# Nanobody substitutions at the surface of archaeal ribosomal protein eL30

The surface this nanobody covers on eL30, an archaeal protein of the large ribosomal subunit, is built from helices, a strand and neighboring loops. It mixes exposed hydrophobic side chains with polar groups and a positively charged lysine.

Target sequence: MAVDISKEIRRAVDSGKTVFGLKQSSKSVLTGSGKLLIVAGNTPAKIREKAIGEAGVSSIPVYEFNGSGLELGSVCGKPFTVSLMVVEDEGKSKVVEAVTKKAVKAK

Starting nanobody sequence: QWQLVESGGGLVQAGGSLRLSCTASGFLVSENDTGWYRQTAGNEREWVAFILAGGILLYADSVKGRFTISRDNAKNTVYLQMNSLKPEDTAVYYCAAFDELFGRESWGQGTPVTVSS

In silico complex, binder last:
Amino acid sequence: MAVDISKEIRRAVDSGKTVFGLKQSSKSVLTGSGKLLIVAGNTPAKIREKAIGEAGVSSIPVYEFNGSGLELGSVCGKPFTVSLMVVEDEGKSKVVEAVTKKAVKAK
Amino acid sequence: QWQLVESGGGLVQAGGSLRLSCTASGFLVSENDTGWYRQTAGNEREWVAFILAGGILLYADSVKGRFTISRDNAKNTVYLQMNSLKPEDTAVYYCAAFDELFGRESWGQGTPVTVSS
Repeated sequence: MAVDISKEIRRAVDSGKTVFGLKQSSKSVLTGSGKLLIVAGNTPAKIREKAIGEAGVSSIPVYEFNGSGLELGSVCGKPFTVSLMVVEDEGKSKVVEAVTKKAVKAK
Repeated sequence: QWQLVESGGGLVQAGGSLRLSCTASGFLVSENDTGWYRQTAGNEREWVAFILAGGILLYADSVKGRFTISRDNAKNTVYLQMNSLKPEDTAVYYCAAFDELFGRESWGQGTPVTVSS
């Protein structure tokens, strides 16, 4: 079976270190703790543009999740909406590698 | 700053019903994902039902069809209507809300529910 990025996101939540929410994600990205920014597909434009811009300044890869914040929350095993999250430690997951390989291939 | 106050817990016979209330202050339940967790002795809290800011209702599989979550925005209150209660529903029930801005959950002190056979 092909690598499922959603499964790798959940594995990062379960085995690694992740932060959720607008201010925690911004802090993680700007302080250099973050390794991957994940943005839900329905994140409001102002919030998305700010987060992606911050990741760009910090040279942190961005994955735009193909789904809503509700779906991203569900992937993470949470009952609440997740518009932004940052992987700080991928743990046992391959999520950062999977996103980085996709970004290189697409260019 | 966020406060959540639960009420309505108690002792009820199996097959019975109970309605929990959670009154919020410091935030609006209409704007923040709010819901209920429960915890049995020796176990981690598990989420039970949530009403999202946009109005979507979520239920854990174990309570689907028996529990109904609702809110009254004018009273800034979330309710959990628990029907067809089973002894397995015995737990401390916590109201919780997710603060997406700060990436944290806030919750109350809990209200115990005991379902006797």

Residues are numbered sequentially along each chain, without an antibody numbering scheme. Every structure and binding effect described here is computed rather than measured.

At the start, the binder's third complementarity-determining region (CDR3) runs along the target's helical Leu22, Lys23 and Gln24 and reaches its loop residues Phe80 and Ser83. CDR1 meets target Phe80 and Thr81. CDR2 touches target Leu70 and, together with framework Trp47, covers target Pro79. Each candidate is made from the current lead, the best design so far, and compared with it.

## Asp33→Gln and Leu101→Glu

With Asp33→Gln in CDR1 and Leu101→Glu in CDR3, predicted binding is weaker. In the starting design, binder Asp33 rests against target Phe80 and hydrogen-bonds to Thr81, while binder Leu101 lies against target Leu22 and Lys23. The candidate cannot be placed reliably on the target, and this comparison cannot separate the substitutions. The starting design remains the current lead.

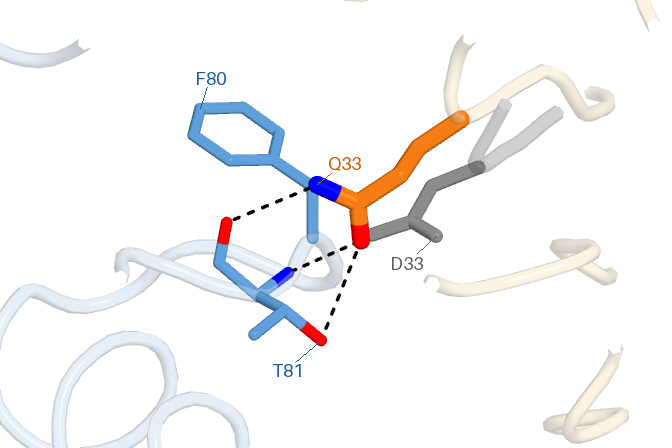
Asp33→Gln is shown beside target Phe80 and Thr81, with the old side chain gray, the new one orange and target residues blue. Dashes in these pictures mark polar contacts in a single prediction; only those that persist from model to model count as bonds in the text.

## Phe98→Tyr

Predicted affinity increases greatly with Phe98→Tyr in CDR3. Either ring sits against target Phe80, so tyrosine preserves the aromatic contact while adding a hydroxyl. Nearby, binder Leu101 gains a backbone hydrogen bond with target Leu22, and binder Glu100 loses its bond to the backbone of target Ser83. CDR3 may settle more favorably, although these contacts do not explain the size of the gain. Tyr98 is carried forward.

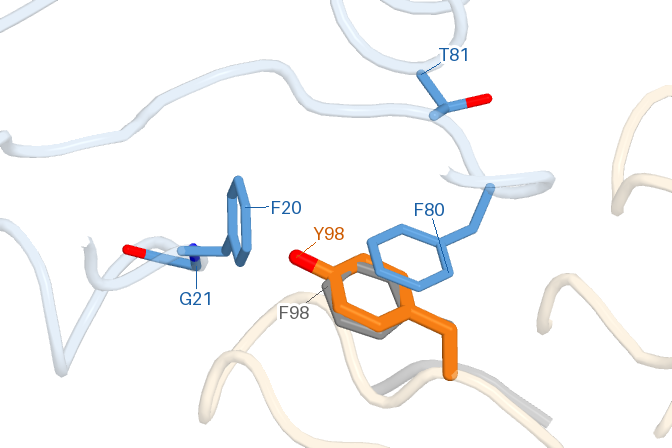
Phe98→Tyr is shown with target Phe20, Gly21, Phe80 and Thr81.

## Gly103→Ser

Gly103→Ser is predicted to destabilize the complex severely. The backbone of this CDR3 glycine hydrogen-bonds to target Gln24, and the serine variant yields no trustworthy bound structure. Glycine fits tight spaces and adopts backbone angles that other residues resist, and either property could matter here. The current lead keeps Gly103.

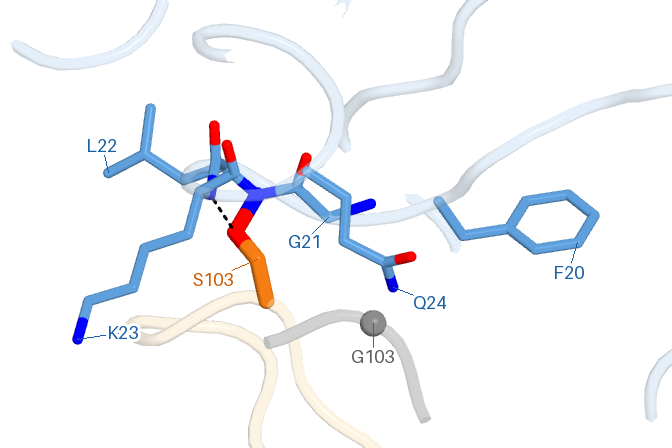
Gly103→Ser appears beside the target stretch from Phe20 to Gln24.

## Phe102→Glu

The candidate carrying Phe102→Glu is superior by the score and becomes the current lead. The CDR3 phenylalanine lies against target Lys23, whereas glutamate forms a salt bridge with it. The backbone hydrogen bond to target Gln24 persists. Pairing with the lysine's charge probably suits this spot better than covering it with a hydrophobic ring.

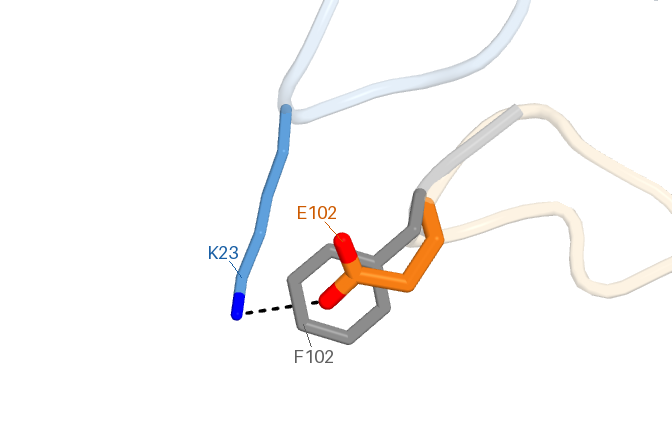
Phe102→Glu is drawn next to target Lys23.

## Leu58→Phe

Leu58→Phe in CDR2 is expected to hurt substantially. In the current lead, the leucine touches target Leu70 and Pro79. Phenylalanine keeps only the Leu70 contact, while binder Tyr37 now meets target Pro79. A rigid, flat ring may fit this space less well than a branched side chain, even though both are hydrophobic. Leu58 stays.

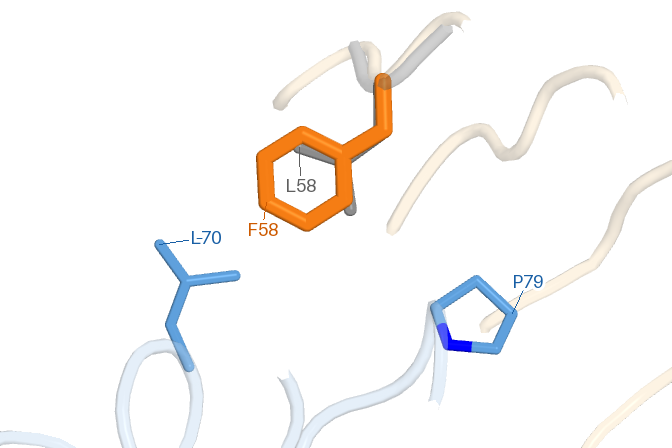
Leu58→Phe is shown with target Leu70 and Pro79.

## Gly103→Ala

Predicted binding is much weaker with Gly103→Ala, which is set aside. No dependable binding position emerges, so the fate of the backbone bond to target Gln24 is unknown. Alanine adds only a methyl group, which suggests that the difficulty with serine comes from having a side chain at all.

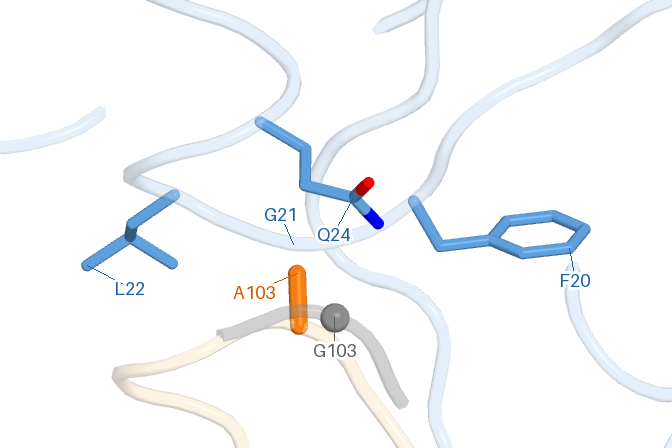
Gly103→Ala is laid onto the earlier design's pose, near target Phe20, Gly21, Leu22 and Gln24.

## Arg104→Glu and Glu105→Leu

Together, Arg104→Glu and Glu105→Leu in CDR3 are predicted to stabilize the complex. Binder Arg104 hydrogen-bonds to target Gln24, which the new glutamate only grazes. Binder Leu105 lies against target Phe80, as the glutamate before it does, and framework Tyr37 gains contact with target Pro79.

Leucine is a plausible partner for an aromatic ring, and removing a positive charge may help near target Lys23. Neither substitution is tested alone, so neither can take the credit. Both enter the current lead.

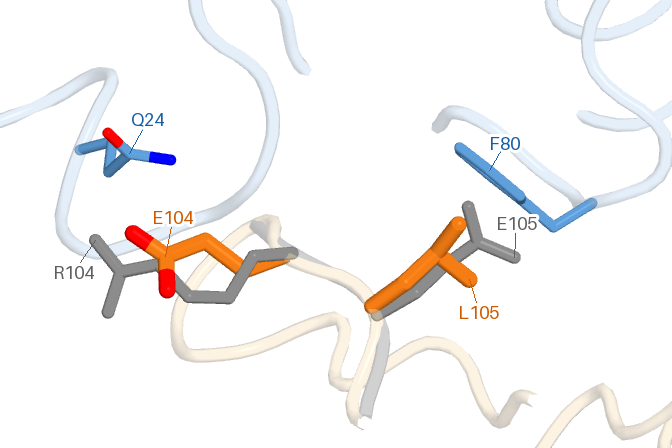
Arg104→Glu and Glu105→Leu are shown with target Gln24 and Phe80.

## Leu101→Val

Leu101→Val leaves predicted affinity essentially unchanged. The shorter side chain no longer rests on target Leu22 but still touches Lys23, and the backbone hydrogen bonds to those residues remain. Side-chain contact with Leu22 therefore seems to contribute little from this position. The current lead retains leucine.

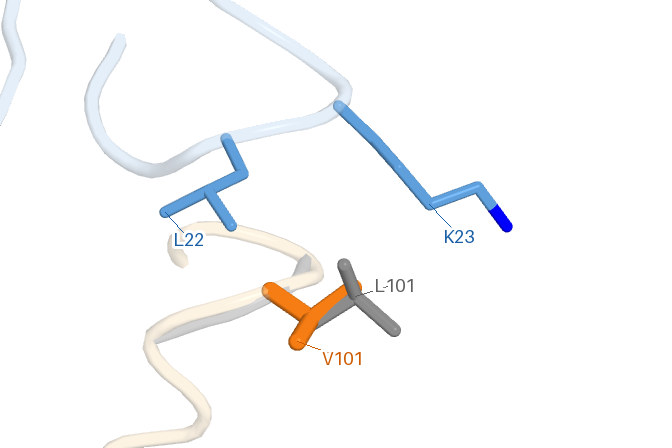
Leu101→Val is drawn beside target Leu22 and Lys23.

## Leu101→Asp

By the score, Leu101→Asp is about level with the current lead, which stays as it is. Aspartate gives up the packing against target Leu22 and Lys23 and the backbone bond to Leu22, keeping the backbone bond to Lys23. That main-chain link, which needs no particular side chain, may be what counts here.

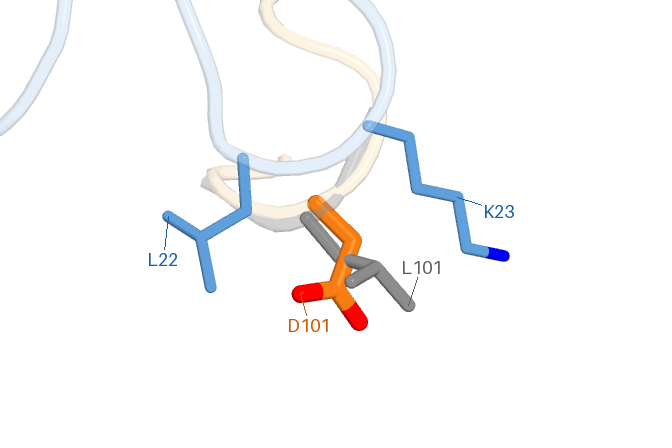
Leu101→Asp is shown with target Leu22 and Lys23.

## Asp33→Pro

Predicted affinity decreases sharply with Asp33→Pro. Proline still touches target Phe80 but loses aspartate's hydrogen bonds to the backbone and side chain of target Thr81. Binder Glu100 also loses its packing and backbone bond with target Leu22. Proline's side chain cannot hydrogen-bond and constrains the backbone, so the cost may combine lost polar contacts with a wider shift in fit. Asp33 is kept.

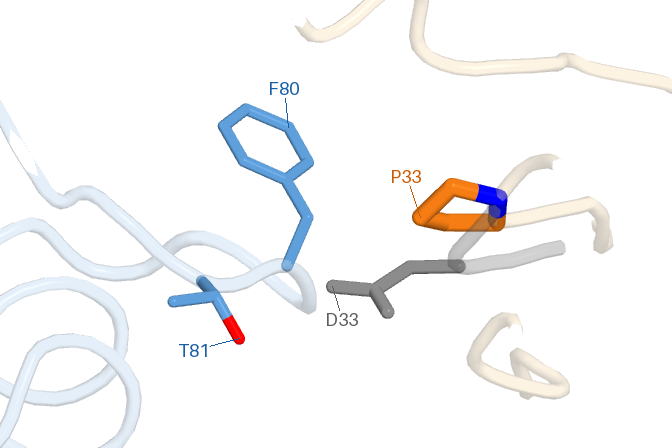
Asp33→Pro appears next to target Phe80 and Thr81.

## Phe50→Arg

The Phe50→Arg candidate is far inferior by the score and is dropped. In CDR2, Phe50 belongs to the binder's hydrophobic cluster around target Pro79. The arginine variant's placement is too uncertain to interpret, but a flexible, charged side chain is probably a poor replacement for an aromatic face against proline.

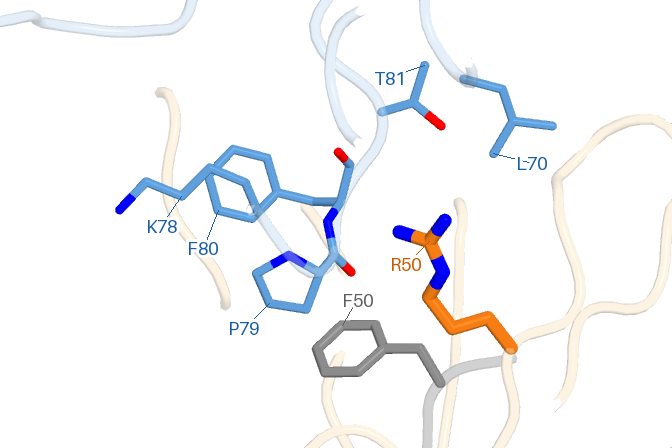
Phe50→Arg is shown with target Leu70 and the stretch from Lys78 to Thr81.

## Tyr98→Asn

Tyr98→Asn makes predicted binding much weaker. Asparagine still touches target Phe80 and adds a hydrogen bond to the Thr81 backbone. Binder Leu52 also reaches target Leu70, and binder Glu100 regains its bond to the backbone of target Ser83.

Against this, binder Tyr37 leaves target Pro79, while target Leu22 loses its packing with binder Glu100 and its backbone bond with binder Leu101. The added contacts apparently cannot replace the support of a large aromatic ring. Tyr98 stays.

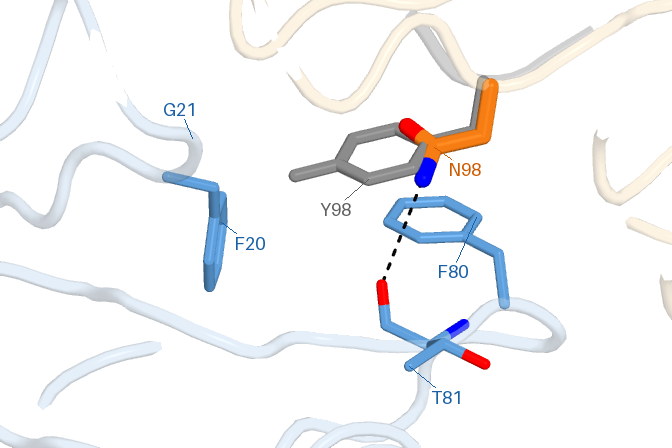
Tyr98→Asn is drawn among target Phe20, Gly21, Phe80 and Thr81.

## Asp33→Gln

On its own, Asp33→Gln is predicted to destabilize the complex greatly and is not adopted. Glutamine keeps the same kinds of contact with target Phe80 and Thr81, and the only loss is between binder Tyr37 and target Pro79. The contacts hardly explain so large an effect, though aspartate's shorter reach or negative charge may matter. This substitution could also account for the first candidate's result, although the surrounding sequence differs.

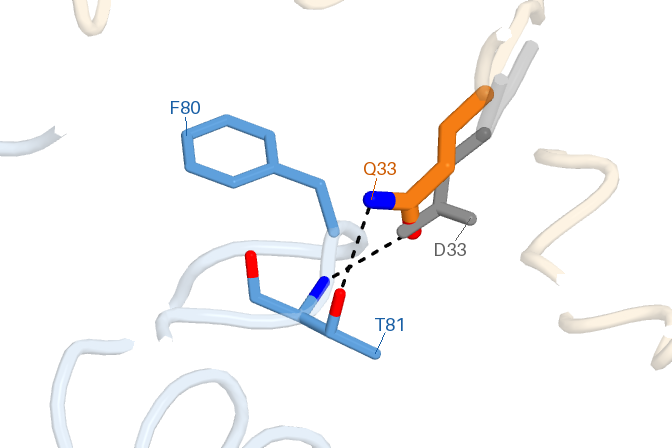
Asp33→Gln is shown beside target Phe80 and Thr81.

## Gly103→Gln

Gly103→Gln is expected to hurt badly, so glycine remains. As with serine and alanine, no reliable complex emerges to compare with glycine's backbone bond to target Gln24. Small and large replacements fare alike, consistent with a lack of room or a need for glycine's backbone geometry.

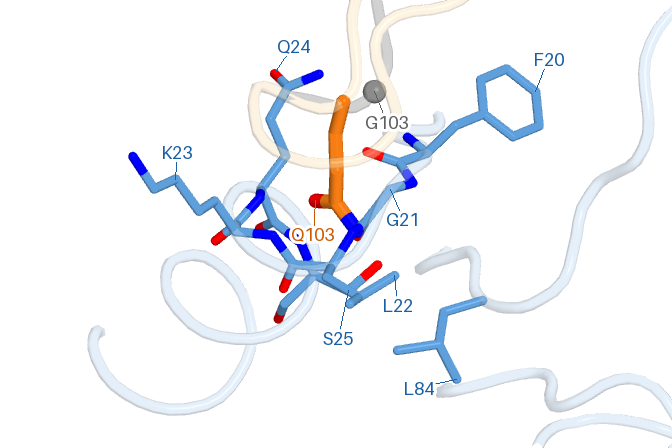
Gly103→Gln is laid onto the earlier design's pose, with target Phe20 through Ser25 and Leu84.

## Leu101→Tyr

Predicted binding is about the same with Leu101→Tyr. Tyrosine reproduces leucine's packing and backbone hydrogen bonds with target Leu22 and Lys23. Taken with valine and aspartate, this suggests a position that works mainly through its backbone. The current lead is unchanged.

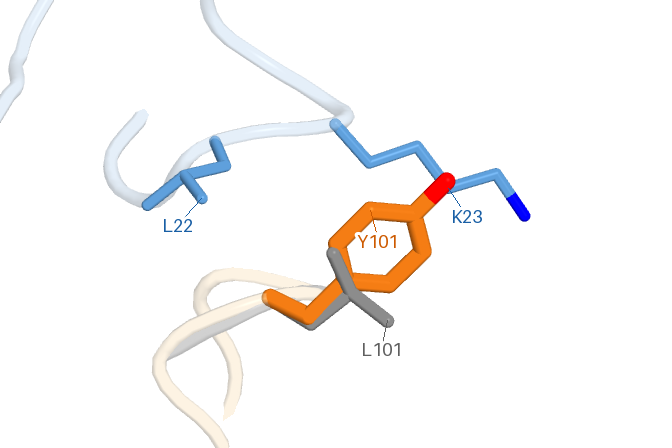
Leu101→Tyr appears with target Leu22 and Lys23.

## Tyr98→Asn and Glu100→Met

Combining Tyr98→Asn with Glu100→Met decreases predicted affinity steeply, and neither is kept. Binder Asn98 again touches target Phe80 and bonds to the Thr81 backbone. Binder Met100 keeps the backbone bond with target Leu22 but loses glutamate's packing there and its hydrogen bond to target Ser83.

Elsewhere, binder Glu102 gains packing against target Lys23, binder Tyr37 leaves target Pro79, and binder Leu101 loses its backbone bond with target Leu22. Because Tyr98→Asn is already very costly alone, methionine's share is unclear.

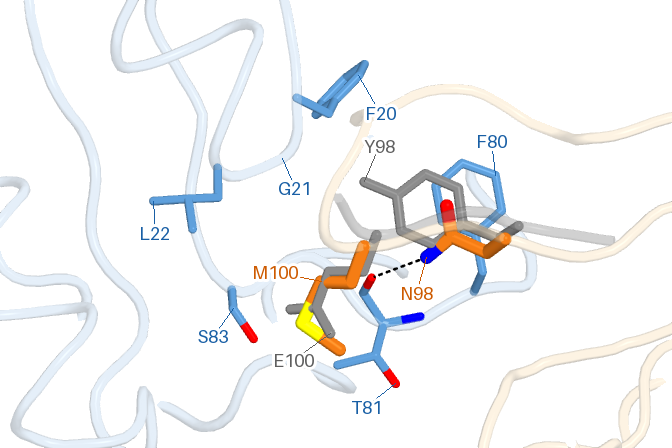
Tyr98→Asn and Glu100→Met are shown with target Phe20, Gly21, Leu22, Phe80, Thr81 and Ser83.

## Phe98→Tyr, Phe102→Glu, Arg104→Glu and Glu105→Leu together

The best design of the series carries these four CDR3 substitutions. It is far superior to the start by the score, and its interface is modelled with confidence.

Final nanobody sequence: QWQLVESGGGLVQAGGSLRLSCTASGFLVSENDTGWYRQTAGNEREWVAFILAGGILLYADSVKGRFTISRDNAKNTVYLQMNSLKPEDTAVYYCAAYDELEGELSWGQGTPVTVSS

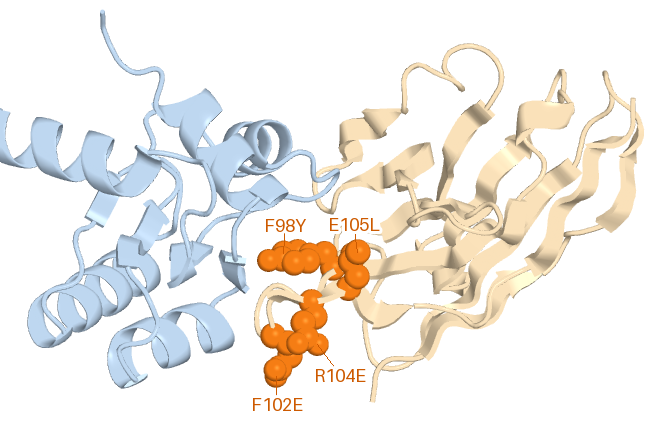
The whole final complex is shown with the target pale blue, the binder pale orange and the side chains that differ from the start as orange spheres.

## What eL30 wants from a binder

Around target Pro79, the predictions favor a hydrophobic cradle, formed here by binder Tyr37, Trp47, Phe50 and Leu58. At target Phe80 and Thr81, they favor an aromatic ring at binder position 98, preferably tyrosine, and a short, hydrogen-bonding aspartate at 33.

Along the target helix from Leu22 to Gln24, they favor backbone hydrogen bonds from CDR3, with glycine at binder position 103 and glutamate at 102 to pair with target Lys23. Binder Glu104 and Leu105 are favored as a pair. Binder Glu100 links target Leu22 and Ser83, though its separate value is untested, while position 101 accepts aliphatic, acidic and aromatic side chains.

In the binder, the predictions argue against replacing Gly103, putting glutamine or proline at 33, arginine at 50 or phenylalanine at 58, and trading the ring at 98 for asparagine, even when that adds a hydrogen bond.